# Side-chain replacements in a nanobody against a Bacillales CDI immunity protein

Target, a CDI immunity protein domain-containing protein from Bacillales (possibly one domain of it): MSEEVFIIEEFSEKVELMRLYYKIIGDGKFMEAIENFKNKQGFGIDPVCCIFANEYQPGEEGYFGETGVNFSIQPPMAEVEENAIVDENVFFQYLTEAGEDYLTRRPQDRTRVEVSLKELKEILNLS

Starting nanobody: QVQLVESGGGLVQPGRSLRLSCAASGYISSLFRMAWYRQAPGKQRELVASIYSDDITYYADSVKGRFTISRDNGKNTVYLQMNSLKPEDTAVYYCNVGSRSYWGQGTQVTVSS

Computed backbone of the complex, before any changes:
Amino acid sequence: MSEEVFIIEEFSEKVELMRLYYKIIGDGKFMEAIENFKNKQGFGIDPVCCIFANEYQPGEEGYFGETGVNFSIQPPMAEVEENAIVDENVFFQYLTEAGEDYLTRRPQDRTRVEVSLKELKEILNLS
Amino acid sequence: QVQLVESGGGLVQPGRSLRLSCAASGYISSLFRMAWYRQAPGKQRELVASIYSDDITYYADSVKGRFTISRDNGKNTVYLQMNSLKPEDTAVYYCNVGSRSYWGQGTQVTVSS
Repeated sequence: MSEEVFIIEEFSEKVELMRLYYKIIGDGKFMEAIENFKNKQGFGIDPVCCIFANEYQPGEEGYFGETGVNFSIQPPMAEVEENAIVDENVFFQYLTEAGEDYLTRRPQDRTRVEVSLKELKEILNLS
Repeated sequence: QVQLVESGGGLVQPGRSLRLSCAASGYISSLFRMAWYRQAPGKQRELVASIYSDDITYYADSVKGRFTISRDNGKNTVYLQMNSLKPEDTAVYYCNVGSRSYWGQGTQVTVSS
């Protein structure tokens, strides 16, 4: 029996999923997620996951290309697995947004967040 | 099986408000996402707002700050409060429950001076 998998094409629906991801992992896991991202490693808490392209080899199940980041949500929260694939610039833009939201609740972490995001930006070679 | 009935559409002048409602018949407690989409003539249907919980909402940039989505799980109802309406908000608005499973028939919103 084949499992249905959906690839989100609409950008607004990709933004929806990225924001949902950060809400679901929560403030308690936000900094852990960033530390994984700095190693170009994904981070997830059922039912959501964020995976970098370098974590797959061509031909492997889940492979989505040579670059980019895949945000996913699994049943039963979604009816079928849904995937939002974005480039690393978009990934970083919405991670930065999530960081500012986090800092409204955890302002004491500002330096740690800012340093980690600066380091990540360098690791991703973003201008 | 779930059926959705939208209401609250109409013809209004720019700057005015409307409140859309979508009542679900049937059992929906296992379906977390409720959403409003809209489709203007000749355009693709677009996501306007969605809600998983009172704290997990999404708004398209074109409506952020003007529209508010909310839900009443006790009544199986999702709402869209639309303030400061503009002519570009003119569309048929569709309620969606689940990712792609249940859609309403749509309610027309027309914003015209």

The target's site combined acidic residues (Glu13, Glu16, Glu79, Glu82), hydrophobic ones (Phe6, Leu20, Met77) and the basic Arg19 and Lys23. Numbering is sequential along each chain, not by an antibody scheme.

All structures and outcomes were inferred from computational predictions, not measured. Each step modified the incumbent, the best nanobody so far.

## Step 1: histidine in place of Arg33

Histidine in place of Arg33, in CDR1, ranked far lower. Arginine had formed a salt bridge with target Glu16, which the shorter, mostly neutral histidine probably could not sustain. The variant had no reliable pose.

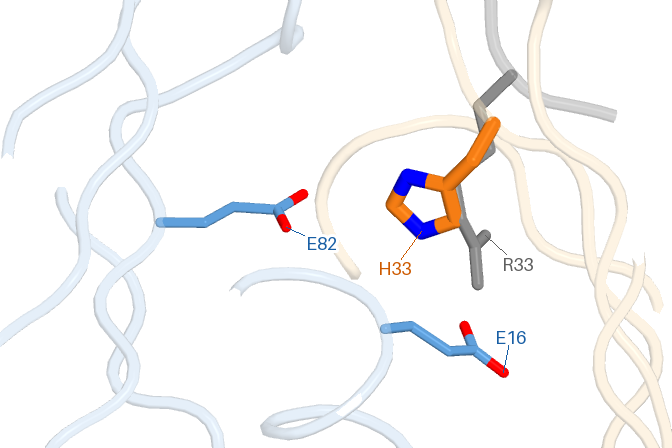
Histidine (orange) in place of Arg33 (gray), with target Glu16 and Glu82 (blue). Each close-up shows one of several predicted models, with close polar atoms joined by dashes; the discussion ignores those that don't recur across predictions.

## Step 2: isoleucine in place of Gly98

Predicted binding was far weaker with isoleucine in place of Gly98. This CDR3 glycine had only grazed target Glu79. The variant's placement was uncertain, but a branched side chain may have crowded or strained the loop.

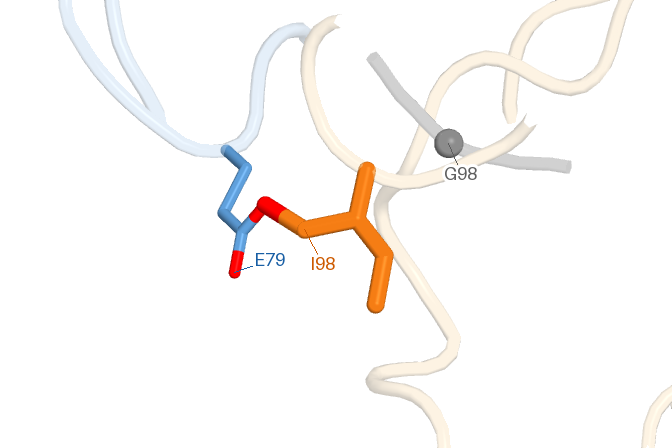
Isoleucine in place of Gly98, with target Glu79.

## Step 3: glycine in place of Arg100

Glycine in place of Arg100 made a much poorer predicted binder, with no dependable docking. It removed a CDR3 side chain that had rested on target Phe6 and formed salt bridges with Glu13 and Glu82.

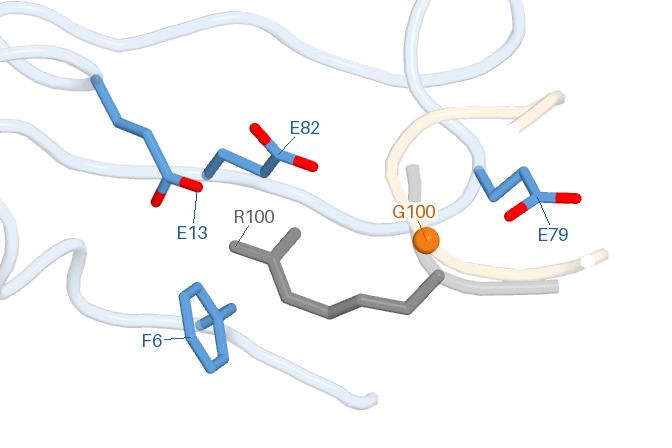
Glycine in place of Arg100, overlaid on the earlier pose, with target Phe6, Glu13 and Glu82.

## Step 4: lysine in place of Tyr52

With lysine in place of Tyr52, the predicted effect was strongly negative and the pose unresolved. The CDR2 ring had lain against target Leu20 and Met77, a greasy patch probably ill suited to a charge.

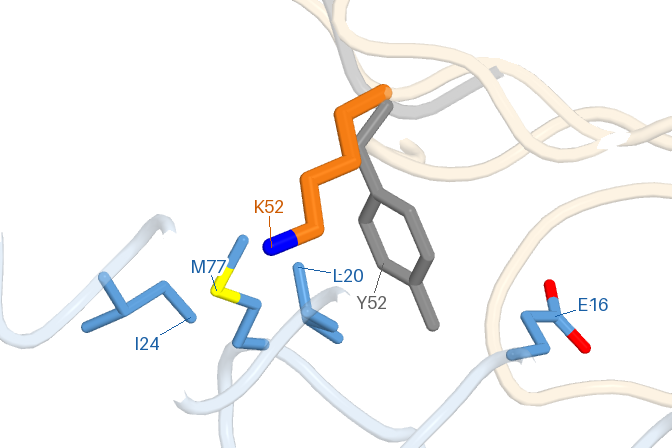
Lysine in place of Tyr52, overlaid on the earlier pose, with target Leu20 and Met77.

## Step 5: methionine in place of Tyr52

Methionine in place of Tyr52 also ranked far lower, without a trustworthy pose. Hydrophobicity alone seemed insufficient for target Leu20 and Met77, suggesting that tyrosine's flat ring or hydroxyl mattered.

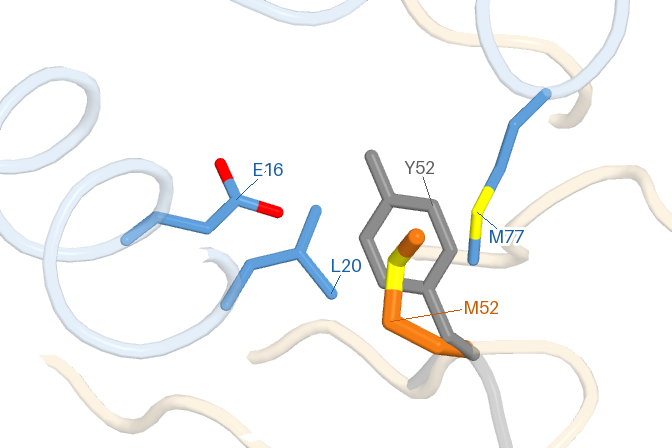
Methionine in place of Tyr52, overlaid on the earlier pose, with target Glu16, Leu20 and Met77.

## Step 6: alanine in place of Tyr52, asparagine in place of Gly98

Alanine in place of Tyr52 plus asparagine in place of Gly98 made predicted binding much weaker and the docking uncertain. Losing the ring against target Leu20 and Met77 was a plausible cause, although neither replacement was tested alone.

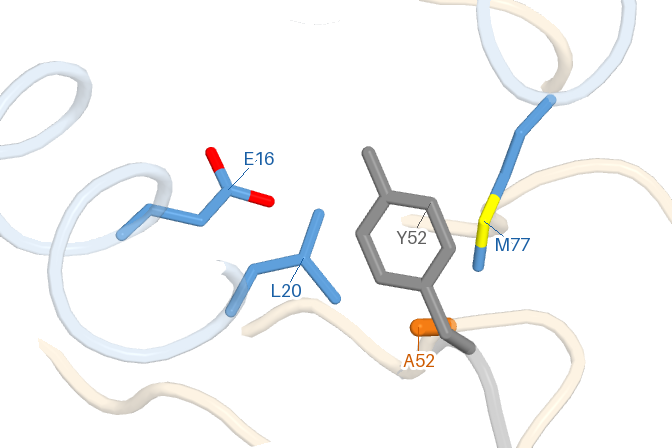
Alanine in place of Tyr52, overlaid on the earlier pose, with target Leu20 and Met77.

## Step 7: tryptophan in place of Phe32

Tryptophan in place of Phe32 gave a far poorer predicted binder that could not be placed reliably. The CDR1 phenylalanine had leaned on target Met77, where a larger ring may not have fitted.

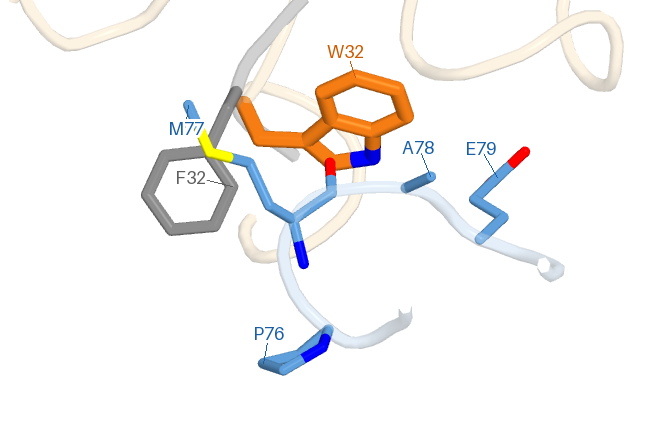
Tryptophan in place of Phe32, overlaid on the earlier pose, with target Pro76, Met77 and Glu79.

## Step 8: lysine in place of Tyr52, arginine in place of Ser101

Lysine in place of Tyr52 with arginine in place of Ser101 ranked far lower, leaving no convincing pose. Ser101, in CDR3, had only brushed target Glu79. The lysine had already been damaging alone, so this showed only that the arginine did not rescue it.

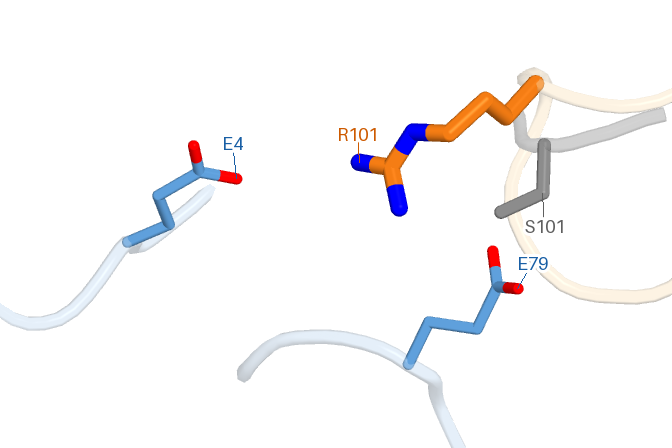
Arginine in place of Ser101, overlaid on the earlier pose, with target Glu4 and Glu79.

## Step 9: tyrosine in place of Arg100

Tyrosine in place of Arg100 had a large negative predicted effect, and its pose was doubtful. A ring might suit target Phe6 but could not replace the salt bridges to Glu13 and Glu82. The starting design remained the incumbent.

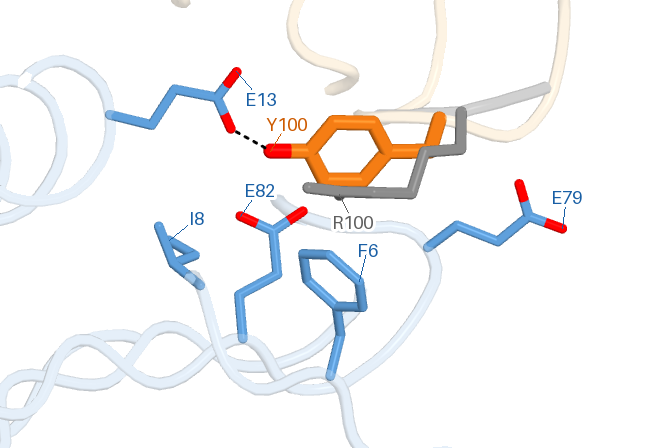
Tyrosine in place of Arg100, with target Phe6, Glu13 and Glu82.

## Step 10: isoleucine in place of Ser53

The design with isoleucine in place of Ser53 ranked higher and became the incumbent. Neither residue at this CDR2 position touched the target consistently, so the contacts did not explain the gain.

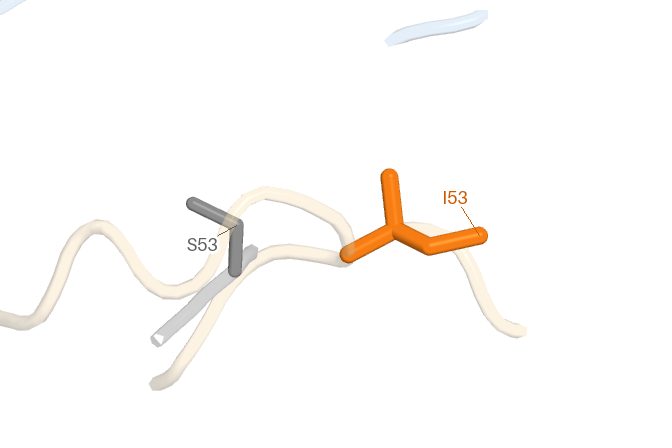
Isoleucine in place of Ser53, with the old binder overlaid on the new pose and no target residue near enough to draw.

## Step 11: lysine in place of Gly98, glutamine in place of Arg100

Lysine in place of Gly98 and glutamine in place of Arg100 left predicted binding far weaker than the new incumbent's, with no settled pose. Neutral glutamine could not keep the salt bridges to target Glu13 and Glu82, and lysine may have disturbed the loop. Their effects could not be separated.

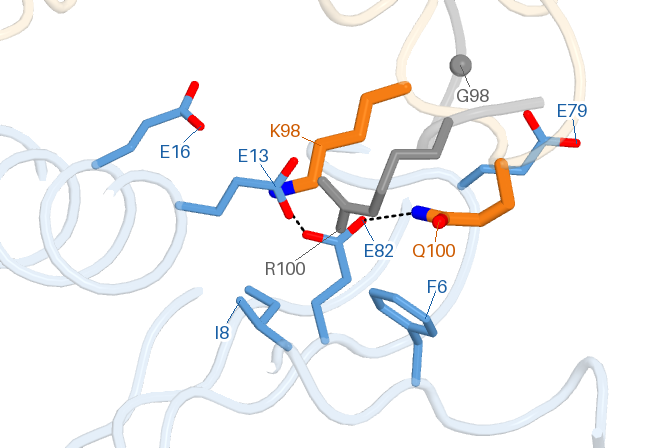
Lysine in place of Gly98 and glutamine in place of Arg100, with target Glu13, Glu79 and Glu82.

## Step 12: glycine in place of Tyr52, tryptophan in place of Ile56

Combining glycine in place of Tyr52 with tryptophan in place of Ile56 produced a much poorer predicted binder of uncertain orientation. Both original residues had touched target Leu20, with the tyrosine also reaching Met77 and the isoleucine Lys23. Either replacement could have spoiled this CDR2 packing.

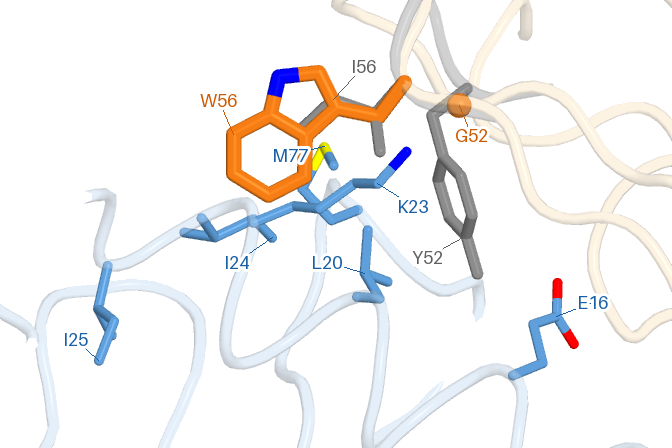
Glycine in place of Tyr52 and tryptophan in place of Ile56, overlaid on the earlier pose, with target Leu20, Lys23 and Met77.

## Step 13: proline in place of Ser30, arginine in place of Ser99

Predicted binding was stronger with proline in place of Ser30 and arginine in place of Ser99, and both were kept. In CDR3, Ser99 had hydrogen-bonded to target Glu82 and the Glu79 backbone. Arginine instead formed salt bridges with Glu13, Glu16 and Glu82 and lay against Phe6.

Meanwhile, CDR1 lost contacts from position 30 to target Glu79 and from Phe32 to target Pro76 and Met77. Binder Arg100 gave up its bridge to Glu82. A long cation in the acidic cluster plausibly outweighed these losses, but this step alone could not assign credit.

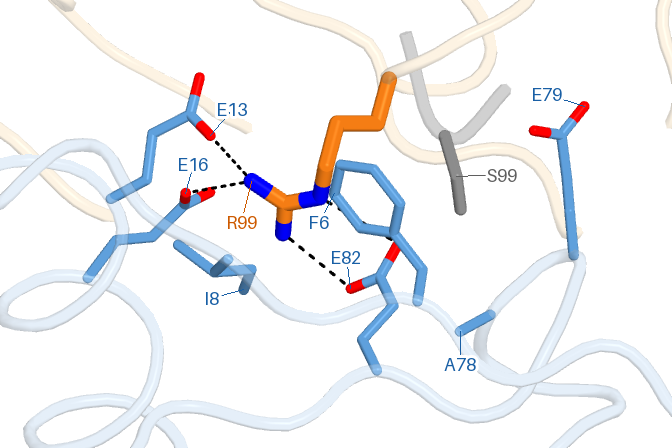
Arginine in place of Ser99, with target Phe6, Glu13, Glu16 and Glu82.

## Step 14: isoleucine in place of Tyr58

Isoleucine in place of Tyr58 had a positive predicted effect and was carried forward. The CDR2 tyrosine had covered target Val15, Glu16 and Arg19. Isoleucine traded Val15 for Leu20 and Lys23, while the backbone of binder Tyr59 gained a hydrogen bond to Arg19. The smaller side chain may have let the strand settle against the target helix.

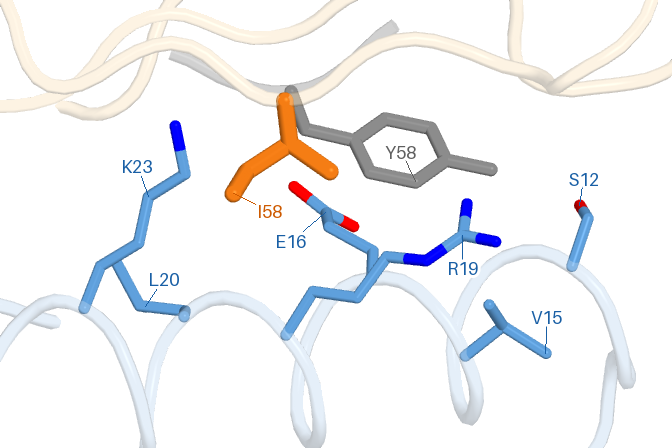
Isoleucine in place of Tyr58, with target Val15, Glu16, Arg19, Leu20 and Lys23.

## Step 15: aspartate in place of Ser50

Aspartate in place of Ser50 ranked lower and was dropped. The CDR2 serine had hydrogen-bonded to target Glu16, whereas aspartate set a negative charge beside it, probably causing repulsion. CDR2 also lost contacts with target Met77 and Lys23, and gains in CDR3 did not compensate.

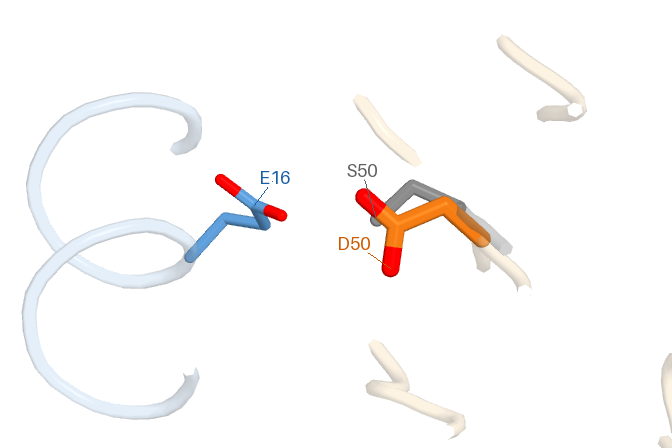
Aspartate in place of Ser50, with target Glu16.

## Step 16: serine in place of Arg99

Restoring serine in place of Arg99 gave a poorer predicted binder, so arginine stayed. The salt bridges to target Glu13, Glu16 and Glu82 gave way to a hydrogen bond with Glu82, although binder Arg100 regained its bridge there. Because Pro30 remained, this isolated a benefit from Arg99, leaving proline's own contribution unknown.

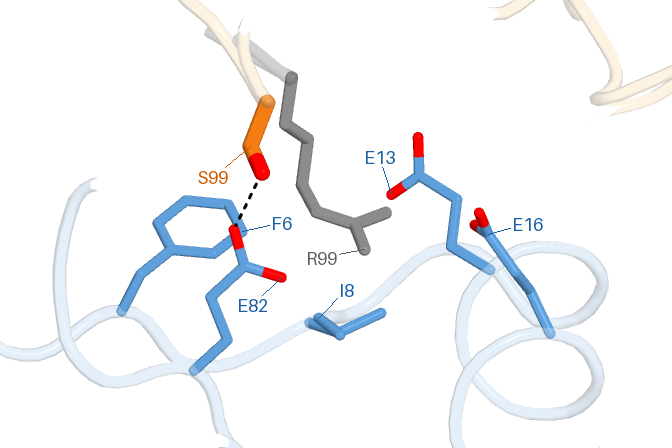
Serine in place of Arg99, with target Phe6, Glu13, Glu16 and Glu82.

## The final design

The best design came from step 14 and ranked far higher than the start, carrying Pro30, Ile53, Ile58 and Arg99.

Final sequence: QVQLVESGGGLVQPGRSLRLSCAASGYISPLFRMAWYRQAPGKQRELVASIYIDDITIYADSVKGRFTISRDNGKNTVYLQMNSLKPEDTAVYYCNVGRRSYWGQGTQVTVSS

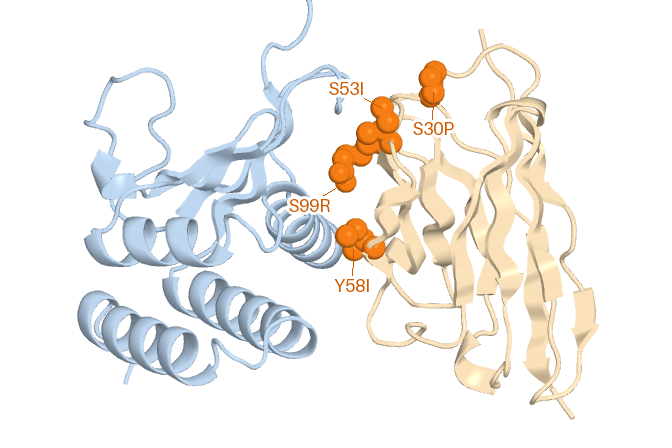
The whole final complex, with the target pale blue, the binder pale orange and the changed side chains as orange spheres.

## What this target wants from a binder

The predictions favored arginines at binder positions 33 and 99 facing the target's glutamates, with neutral hydrogen-bonding partners alongside: Ser50 for Glu16 and Tyr37, never varied, for Glu13. Arginine was also preferred at 100, although it was tested only before Arg99 arrived and ended up touching just target Phe6.

Around target Leu20, Lys23 and Met77, they favored tyrosine at binder position 52 and compact hydrophobic isoleucine at 58. Ile53 helped for unclear reasons, though it touched Met77 in the final model.

They disfavored an acid beside target Glu16, removing the interface arginines, replacing Tyr52, and adding bulk at Phe32 or Gly98.